# An antibody Fv against a Bacteroidota CoA pyrophosphatase

## The starting design

The starting design is an antibody Fv of 220 residues, and modelling cannot place it on its target with any confidence. That target is a CoA pyrophosphatase from Bacteroidota, possibly a single domain of the protein. Nothing here rests on a binding experiment: every structure and every effect is a prediction.

Target sequence: MDLSFQKFVSSISARLSNPLPGEQSQLIMAPYNRSRKEEALAKDPSPRKSAVLVLFFHKRSEPHVLLMKRSSYNGTHSAQVSFPGGKVEQTDTDHFYTALREANEEVGVDRDSVEIIGELSELYIPPSRFLVNPVVGIYQNKPTWQLDPREVQEIIELPLSLLLDDSCCKNGEVLASSINQRIKAPYFDVYGHRVWGATAMMLSELKHIINAY

Starting design: VH: DVQLQESGPSLVKPSQTLSLTCSVTGDSSSSSAWSWIRKFPGNRLEYMGYVDKNGSTGYNPSLKSRISITRDTSKNQYYLDLNSVTTEDTATYYCANMRDGYWGQGTLVTVSA VL: DIVLTQSPATLSVTPGNSVSLSCRASQSRLSFFHWYQQKSHESPRLLIKYVRLRASGIPSRFSGSGSGTDFTLSINSVETEDFGMYFCQQIPGDLLTFGGGTKLEIK

Predicted starting complex, target first:
């Protein structure tokens, strides 16, 4: 493992052991009218459970985060950019297992090469009624992926330098596939992809964790 | 909360079948698989196998020719059968739900002539 | 098949001192490595999951570390309730495997 990547891993691991920036940092990138999680859960006390994998890997001399563009056929998140992940299944030992299982199924992540170092703050997604646990991992293998084309249209390897560049944080129209309607929302512009909604909210918290140096 | 209780004989003769029952009480709606684990004298743990909600099983290869794990979902009971036991099978036997971290109290089974 | 080798088999410590327990795996399986504690007359309890994450309710004096095939459980300032057996566990694709255990006892 590259020494600069090792230093990054040590730093982020230490930060994840401290209190997280939390919902306040997520709401900066929320689509309009997002209720606070506590209020939303009071109205939906048995939400659907899911987990995503926030996977760091080293490429081209810097840390990257793994994103994917979902295939355009299913439900609330059709064609959106997201972290690998999915619904907690009854056979999953916990949501960490869910994140690893889904990442393996969707993009070929070798689960045995992921070092889990912590979590980001839990996030409620009103359109899908999912409560999402973002699991943070470090990839200890060569960053090569194998897509399941039924679930994944495209891999997006987000360099950390781009995430930290404020010029990629924009406001504009995005397609909310769940209602087939364009809405105005904050988003990260990642190689022409408009990363918005829950993914942007999680990336916002991550950005705050990294910038708090 | 889910509670697990192992029951069965405390003494089994060599070459016989060891049969144990795990009775589960409480809310098991979140449970997906039920495992058997044993602890030998000298404190070594061995994972024996599981049965899941669909009836599919997975067994430790060292036991695969001798072990059967089954269930009766109407009684919320899970069963371990271990054939052809020897004194080396003397252990404390536990049932567990590994997903949620629930373990039974354990039952000591001695294999002796 | 994965073999987990724990060392030492027995570790004697005076309360207040710190210790490290070792577990070596025959193959590298980072994501599915856990530690269990079992006190006398009790069932095993999940202590550390996924190498370094404390299970709910586990005191901060317990920490996990490691990579590849070498894993360590550290206990800073051992308390009298910490004496008992410690097992490492790994899930190689098919089934769970436990290590042979380390007995932590009063010196």
């Amino acid at each position: 493992m590259d020494l600069s990547f090792q230093k990054f891993v040590s730093s982020i691991s230490a930060r994840l052991s401290n209190p997280l920036p939390g919902e306040q940092s997520q709401l900066i990138m929320a689509p309009y009218n997002r209720s606070r999680k506590e209020e939303a859960l009071a109205k939906d006390p048995s939400p659907r459970k899911s987990a995503v994998l926030v996977l760091f890997f080293h490429k081209r001399s810097e840390p990257h985060v793994l994103l994917m563009k979902r295939s355009s056929y299913n439900g609330t998140h059709s064609a959106q950019v997201s972290f690998p992940g999915g619904k907690v299944e009854q056979t999953d030992t916990d949501h960490f297992y869910t994140a690893l299982r889904e990442a393996n199924e969707e993009v070929g992540v070798d689960r045995d090469s992921v070092e889990i170092i912590g979590e980001l703050s839990e996030l409620y997604i009103p359109p899908s009624r999912f409560l999402v646990n973002p699991v943070v991992g470090i990839y200890q293998n060569k960053p090569t992926w194998q897509l399941d084309p039924r679930e994944v249209q495209e891999i997006i390897e987000l360099p950390l330098s781009l995430l930290l560049d404020d010029s990629c944080c924009k406001n504009g129209e995005v397609l909310a596939s769940s209602i087939n309607q364009r809405i105005k929302a904050p988003y990260f512009d990642v190689y022409g992809h408009r990363v918005w909604g829950a993914t942007a909210m999680m990336l916002s918290e991550l950005k705050h964790i990294i910038n708090a140096y | 909360d889910v509670q697990l209780q192992e029951s069965g004989p405390s003494l089994v003769k060599p070459s016989q079948t060891l049969s144990l029952t795990c009775s589960v009480t409480g809310d098991s709606s979140s449970s997906s698989a039920w495992s058997w684990i044993r602890k030998f004298p000298g404190n070594r743990l061995e994972y024996m196998g599981y049965v899941d909600k669909n009836g599919s099983t997975g067994y430790n290869p060292s036991l695969k020719s001798r072990i059967s794990i089954t269930r009766d979902t109407s009684k919320n009971q899970y069963y371990l059968d271990l054939n052809s036991v020897t004194t080396e099978d003397t252990a404390t036997y536990y049932c567990a739900n590994m997903r949620d971290g629930y373990w039974g109290q354990g039952t000591l089974v001695t294999v002796s002539a | 098949d994965i073999v987990l080798t724990q060392s030492p088999a027995t570790l004697s410590v005076t309360p207040g001192n710190s210790v490290s327990l070792s577990c070596r795996a025959s193959q590298s399986r980072l994501s599915f490595f856990h530690w269990y504690q079992q006190k006398s007359h009790e069932s095993p309890r999940l202590l550390i999951k996924y190498v370094r994450l404390r299970a709910s309710g586990i005191p901060s004096r317990f920490s996990g570390s490691g990579s590849g095939t070498d894993f360590t459980l550290s206990i800073n300032s051992v308390e009298t309730e910490d004496f008992g057996m410690y097992f490492c566990q790994q899930i190689p694709g098919d089934l769970l495997t436990f290590g042979g255990g380390t007995k932590l006892e009063i010196k």

Numbering runs sequentially along each chain rather than following an antibody scheme. Antibody residues are marked heavy or light, and all others belong to the target. Each mutant is compared with the parent sequence, the best design up to that point.

## CDR-H1 and CDR-L2

Heavy p.Ser31Asp + heavy p.Ser32Ala + light p.Tyr50His is expected to enhance affinity. The Fv now takes up a defined position. In CDR-H1, heavy Asp31 rests against Gln90 in a target loop, and heavy Ala32 grazes the same residue. In CDR-L2, light His50 hydrogen-bonds to Asp94 and lies against Phe96 and Ile116. A compact ring with polar nitrogens plausibly suits this meeting of acidic and hydrophobic surface, although no single edit can take the credit. All three enter the parent sequence.

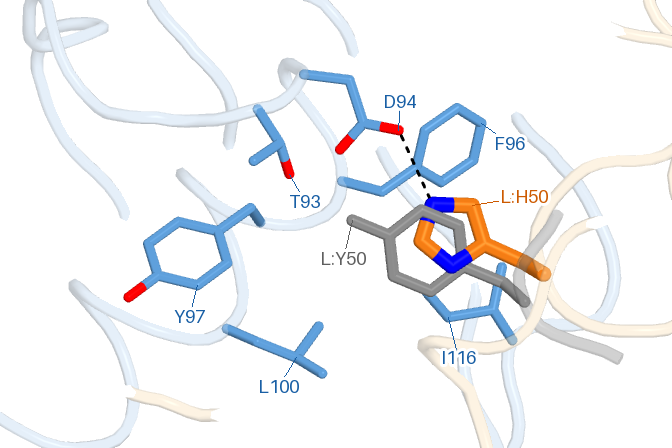
Light p.Tyr50His near Asp94, Phe96 and Ile116, with the old side chain in gray, the new one in orange and target residues in blue. The close-ups each come from a single predicted structure, whose polar contacts are dashed; the description keeps to bonds found in a majority of the models.

With heavy p.Ser29Leu + light p.Leu53Gly, predicted affinity falls sharply, and the complex can no longer be modelled reliably. Heavy Ser29 makes no lasting contact in the parent sequence, whereas light Leu53 covers Phe96 and Gly118. Glycine removes that hydrophobic cover and loosens the backbone, making it the likelier cause. Neither edit is kept.

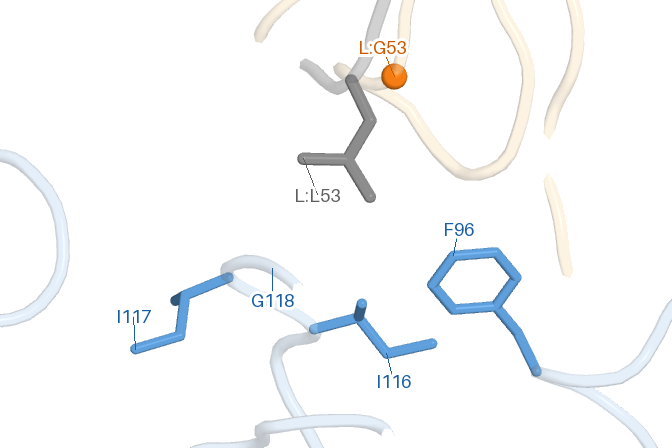
Light p.Leu53Gly laid onto the pose of the parent sequence, beside Phe96 and Gly118.

## CDR-H2 and the light-chain loops

Heavy p.Lys53Ser + light p.Ile91Pro leaves predicted affinity essentially unchanged. Heavy Lys53 leans on Gln90 and bonds to it through the backbone, while serine offers a side-chain hydrogen bond instead. In CDR-L3, proline gives up the contact of light Ile91 with Thr93. Elsewhere, light Ser31 gains a bond to the Arg111 backbone and light Leu30 leaves Asp112. Gains and losses may cancel, and the parent sequence stays as it is.

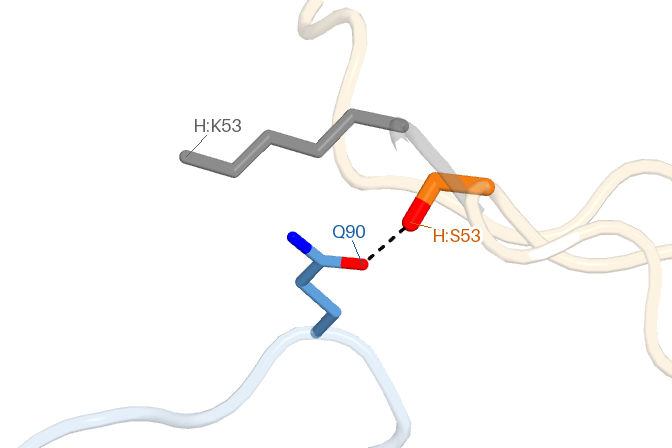
Heavy p.Lys53Ser next to Gln90.

Predicted affinity rises with heavy p.Asp52Leu. Aspartate at this CDR-H2 position touches only Gln90, while leucine reaches both Gln90 and Thr91. The likely benefit is that a nonpolar side chain covers more of the loop and avoids burying a carboxylate near an already acidic stretch. This edit, made alone, is carried forward.

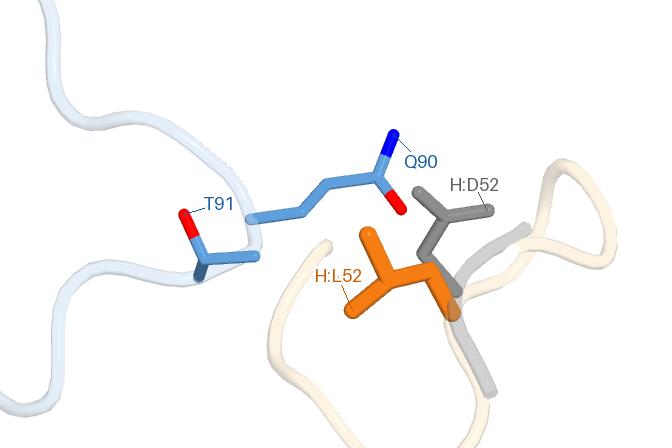
Heavy p.Asp52Leu with Gln90 and Thr91.

The mutant heavy p.Leu52Arg + light p.Arg29Pro + light p.His50Tyr is predicted to bind far more weakly. No dependable binding mode emerges. Arginine puts a long, charged side chain where heavy Leu52 meets Gln90 and Thr91. Proline cannot reproduce the salt bridge from light Arg29 to Asp112, and tyrosine enlarges the ring beside Asp94 and Phe96. Any of these could be responsible, and all are discarded.

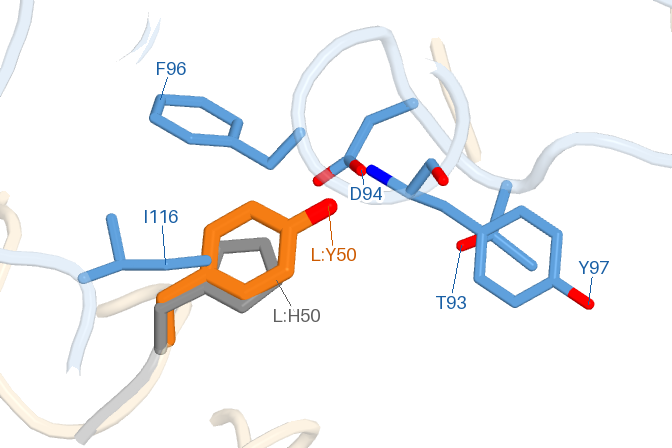
Light p.His50Tyr superimposed on the pose of the parent sequence, near Asp94, Phe96 and Ile116.

For light p.Leu30Gly + light p.Arg52Lys, predicted affinity is higher. Light Leu30, in CDR-L1, contacts Asp112, Ser113, Val114 and Gln140, whereas glycine only brushes Asp112. Light Lys52 keeps the salt bridge that arginine makes with Glu115, but light Arg29 loses its own with Asp112. These thinner contacts do not explain the gain, though glycine may let the loop settle with less strain. Both edits join the parent sequence.

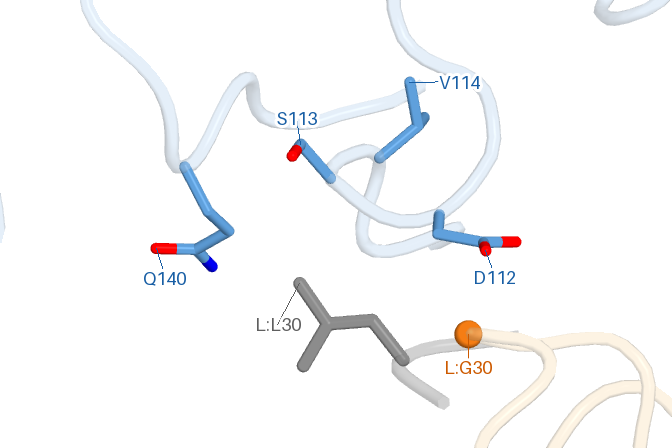
Light p.Leu30Gly beside Asp112, Ser113, Val114 and Gln140.

## CDR-H3 and the surrounding loops

Heavy p.Arg99Tyr + light p.Gly30Asn + light p.Lys52Arg is expected to reduce affinity greatly, and the placement of the Fv becomes uncertain. Heavy Arg99, in CDR-H3, hydrogen-bonds to the Glu89 backbone and lies along Thr93 and Asp94. Its flexible, positively charged side chain seems well matched to this acidic loop, and tyrosine has neither property. The light-chain edits add bulk near Asp112 and change the partner of Glu115, so the cause is not isolated. The mutant is dropped.

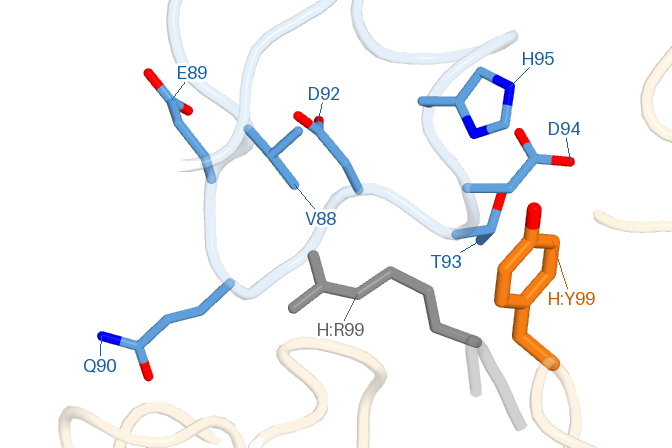
Heavy p.Arg99Tyr overlaid on the pose of the parent sequence, facing Glu89, Thr93 and Asp94.

Predicted affinity decreases steeply with heavy p.Leu52Thr + heavy p.Arg99Leu + light p.Ser31Asn. The model finds no convincing arrangement of the complex. Threonine offers less surface to Gln90 and Thr91, and leucine cannot supply the side-chain hydrogen bond of heavy Arg99. Asparagine replaces light Ser31, which bonds to the backbone of Val114 and Ile116 in a target strand. With several contacts disturbed together, the loss cannot be apportioned, and none of the edits is retained.

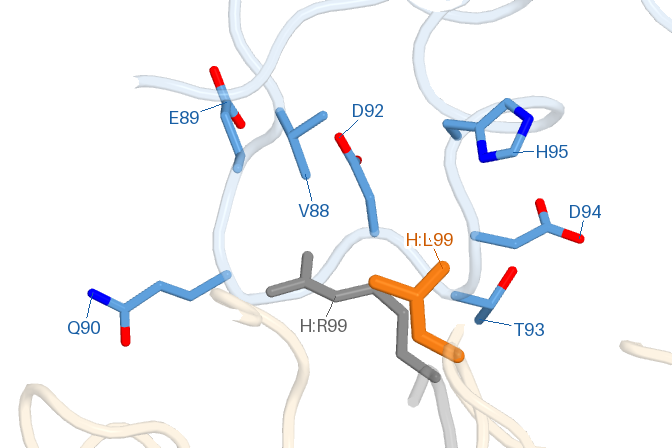
Heavy p.Arg99Leu near Glu89, Thr93 and Asp94.

## The first and second CDRs of both chains

For heavy p.Ser29Asp + light p.His50Tyr, predicted affinity is much lower, with no trustworthy position for the Fv. Heavy Ser29 only skims Ser46, while light His50 engages Asp94, Phe96 and Ile116. The larger ring is therefore a natural suspect, though a new charge in CDR-H1 could also unsettle that loop. The parent sequence stands.

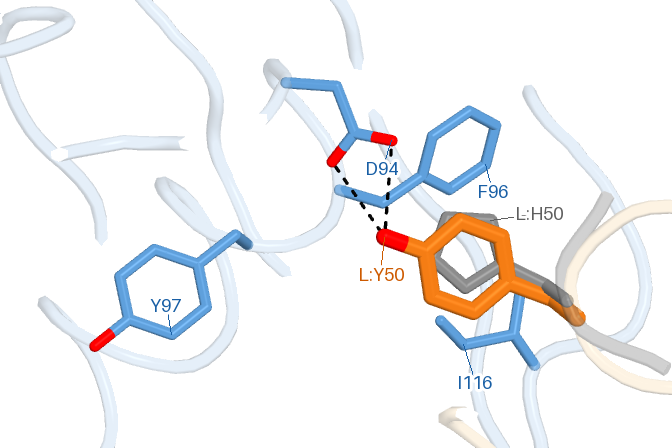
Light p.His50Tyr among Asp94, Phe96, Tyr97 and Ile116.

Heavy p.Lys53Ser + heavy p.Ser56Lys is predicted to bind more tightly. Heavy Ser53 keeps the backbone hydrogen bond to Gln90 and adds one from its hydroxyl, and light Arg29 regains its salt bridge with Asp112. Neither residue at heavy position 56 holds a contact, although lysine there restores the positive charge removed from heavy position 53. The serine brought no net gain when paired with light p.Ile91Pro, so its value may depend on context. Both edits are adopted.

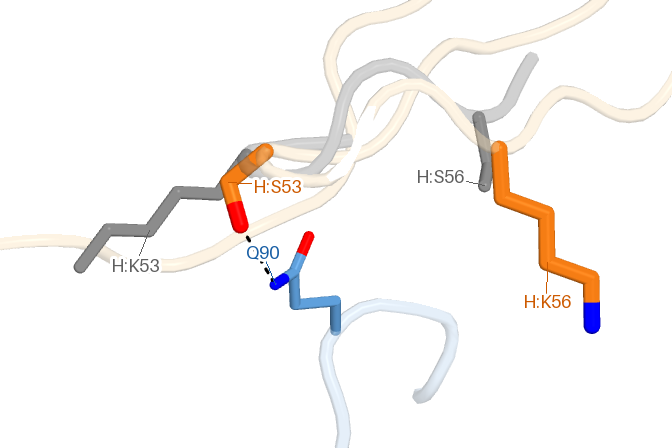
Heavy p.Lys53Ser + heavy p.Ser56Lys, shown with Gln90.

## CDR-L1 and the target strand

With light p.Ser31Ile, predicted affinity falls a long way. Serine touches Ile116 and hydrogen-bonds to the backbone of both Val114 and Ile116. Isoleucine loses these contacts and meets Leu100 instead, while the salt bridge from light Arg29 to Asp112 disappears. This lone edit suggests that the strand's exposed backbone needs a small polar partner, for which a new hydrophobic contact is a poor substitute. Serine stays.

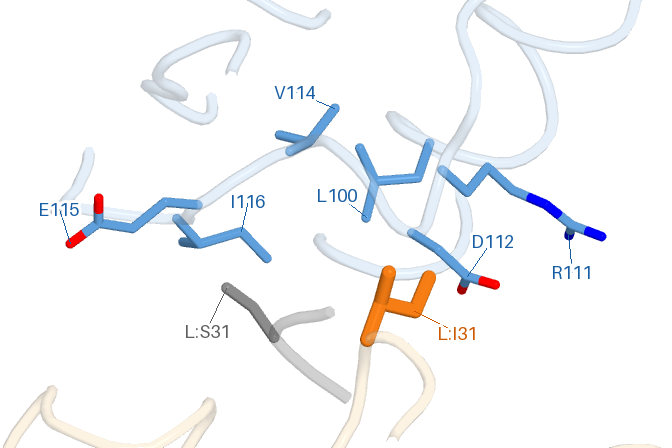
Light p.Ser31Ile with Leu100, Val114 and Ile116.

Heavy p.Asp31Leu + light p.Arg29Tyr + light p.Leu53Phe is expected to reduce affinity severely, leaving the binding mode unresolved. Leucine cannot keep the hydrogen bond from heavy Asp31 to Gln90, nor tyrosine the salt bridge from light Arg29 to Asp112. Phenylalanine may also be too bulky for the space light Leu53 fills against Phe96 and Gly118. Their separate effects are unknown, and all three are set aside.

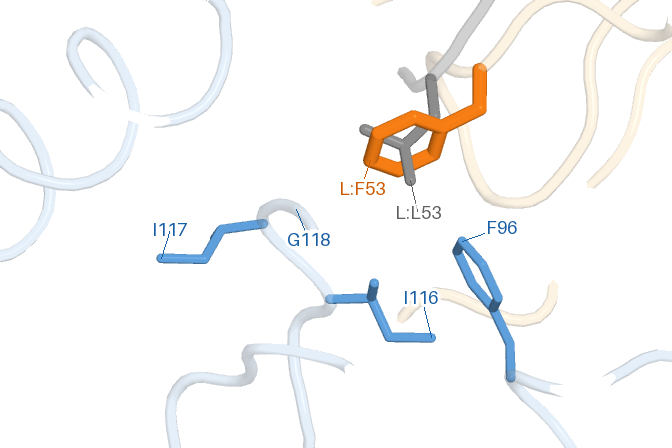
Light p.Leu53Phe beside Phe96, Ile116 and Gly118.

For light p.Phe32Trp + light p.Leu53Ala, predicted affinity is far lower, and the Fv has no settled orientation. Light Phe32 sits against Tyr97 and Leu100 on a target helix, where tryptophan may not fit. Alanine shortens the side chain covering Phe96 and Gly118. Smaller and larger replacements of light Leu53 have now accompanied large losses, which hints at a size preference, though each came with other edits. The parent sequence is unchanged.

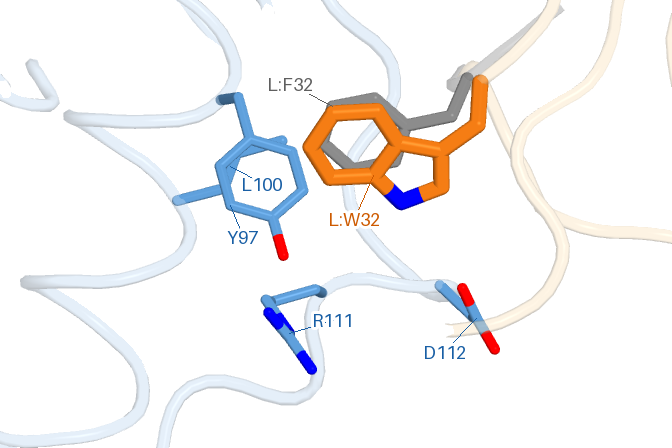
Light p.Phe32Trp near Tyr97, Leu100 and Arg111.

Predicted affinity decreases with heavy p.Ser53Thr + light p.Gly30Asn + light p.Ser31Val. Heavy Thr53 preserves both hydrogen bonds to Gln90 and adds some packing, and light Asn30 gains a bond to the Asp112 backbone. Light Val31, like isoleucine, exchanges the bonds to Val114 and Ile116 for contact with Leu100, and light Leu53 slips off Gly118. The resemblance points to valine as the probable cause. None of these edits is kept.

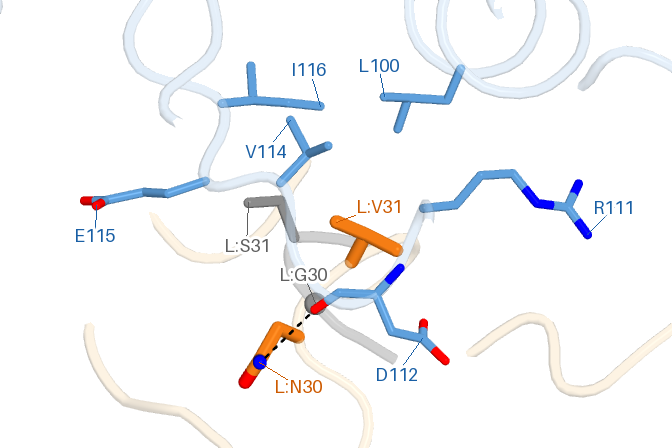
Light p.Ser31Val + light p.Gly30Asn with Leu100, Asp112, Val114 and Ile116.

## CDR-L2 and the third CDRs

The mutant light p.His50Tyr + light p.Lys52Arg + light p.Pro92Gln is predicted to bind more weakly. Light Tyr50 retains the histidine's contacts, presses on Asp94 and adds a bond to the Tyr97 backbone. Light Arg52 still pairs with Glu115 but lacks the lysine's contact with Ile117, and light position 92 stays clear of the target. Although light Phe32 picks up Arg111, light Leu53 leaves Gly118, and heavy Ala33 and heavy Ser53 lose their backbone bonds to Gln90. The larger side chains may be shifting the whole Fv. The mutant is not pursued.

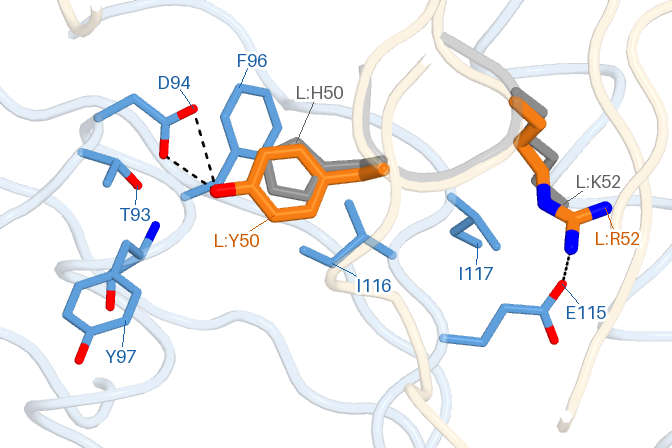
Light p.His50Tyr + light p.Lys52Arg near Asp94, Phe96, Tyr97, Glu115 and Ile117.

With just light p.His50Tyr + light p.Lys52Arg, predicted affinity is also lower, so the decline does not require the glutamine. Tyrosine still bonds to Asp94, arginine still pairs with Glu115 while missing Ile117, and light Phe32 again reaches Arg111. The same heavy-chain backbone bonds to Gln90 break, and light Ile91 leaves Thr93. Edits that look harmless locally thus appear to cost contacts across the interface. The parent sequence keeps its histidine and lysine.

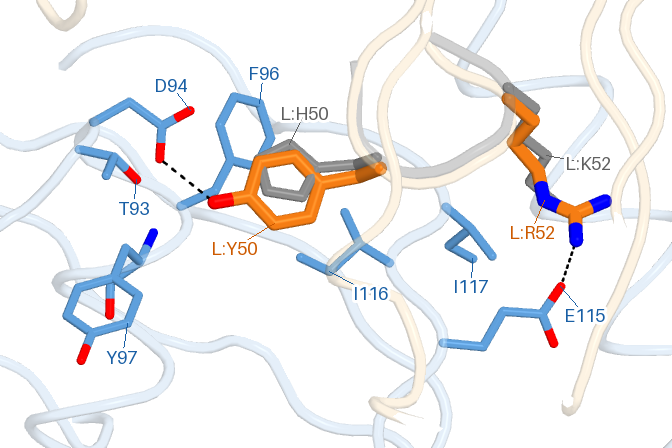
Light p.His50Tyr + light p.Lys52Arg with Asp94, Phe96, Glu115 and Ile116.

Under heavy p.Ala33Asn + heavy p.Arg99Tyr + light p.His50Val, predicted affinity falls steeply. Heavy Asn33 only glances off Gln90, losing the alanine's backbone-to-backbone bond. Heavy Tyr99 spreads over Val88 and Asp92 through His95, bonding to the backbone of His95 instead of Glu89. Light Val50 still meets Phe96 and Ile116, but the bond to Asp94 passes to light His34. New salt bridges join heavy Asp100 to Lys49 and light Lys49 to Glu119, while that between light Arg29 and Asp112 is lost. The new contacts apparently cannot make up for the displaced ones, and the edits are discarded.

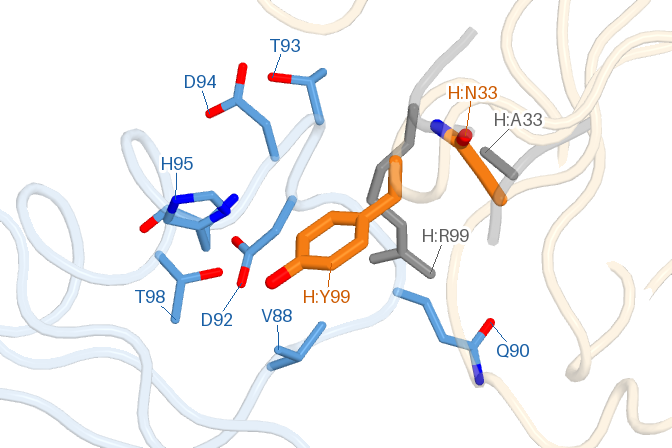
Heavy p.Arg99Tyr + heavy p.Ala33Asn with Val88, Gln90, Asp94 and His95.

## The complete interface

The best design carries heavy p.Ser31Asp + p.Ser32Ala + p.Asp52Leu + p.Lys53Ser + p.Ser56Lys and light p.Leu30Gly + p.Tyr50His + p.Arg52Lys. Its predicted affinity is far higher than that of the starting design, and its interface is modelled with confidence.

Final design: VH: DVQLQESGPSLVKPSQTLSLTCSVTGDSSSDAAWSWIRKFPGNRLEYMGYVLSNGKTGYNPSLKSRISITRDTSKNQYYLDLNSVTTEDTATYYCANMRDGYWGQGTLVTVSA VL: DIVLTQSPATLSVTPGNSVSLSCRASQSRGSFFHWYQQKSHESPRLLIKHVKLRASGIPSRFSGSGSGTDFTLSINSVETEDFGMYFCQQIPGDLLTFGGGTKLEIK

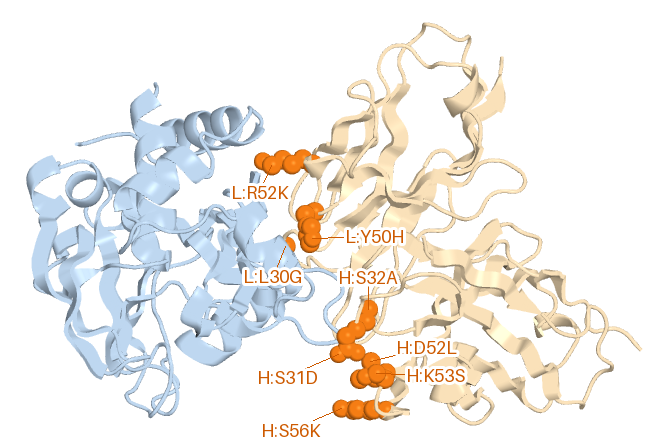
The whole final complex, with the target in pale blue, the binder in pale orange and side chains that differ from the start as orange spheres.

On the target's Glu89 to Asp94 loop, the predictions favor hydrogen bonds framed by nonpolar contact. Heavy Asp31, heavy Ser53 and the backbone of heavy Ala33 bond to Gln90, while heavy Leu52 and heavy Tyr50 cover Thr91. Heavy Arg99 supplies a long, basic side chain along the loop, and light Ile91 meets Thr93.

On the helix, they favor moderately sized side chains: light Phe32 against Tyr97 and Leu100, light Leu53 and framework light Lys49 against Phe96, and light His50 linking Phe96 and Ile116 with Asp94. Along the strand, they favor a small hydroxyl at light position 31 and lysine at light position 52 for Glu115. Glycine is preferred at light position 30, and light Arg29 pairs with Asp112, although that bridge appears dispensable.

The clearest things to avoid are a branched hydrophobic residue at light position 31 and a return to aspartate at heavy position 52. Replacing light His50, light Leu53 or heavy Arg99 also looks unfavorable, though only on evidence from combined edits. Overall, the predictions favor preserving the bonds to Gln90 and to the strand backbone over adding bulk for extra contact.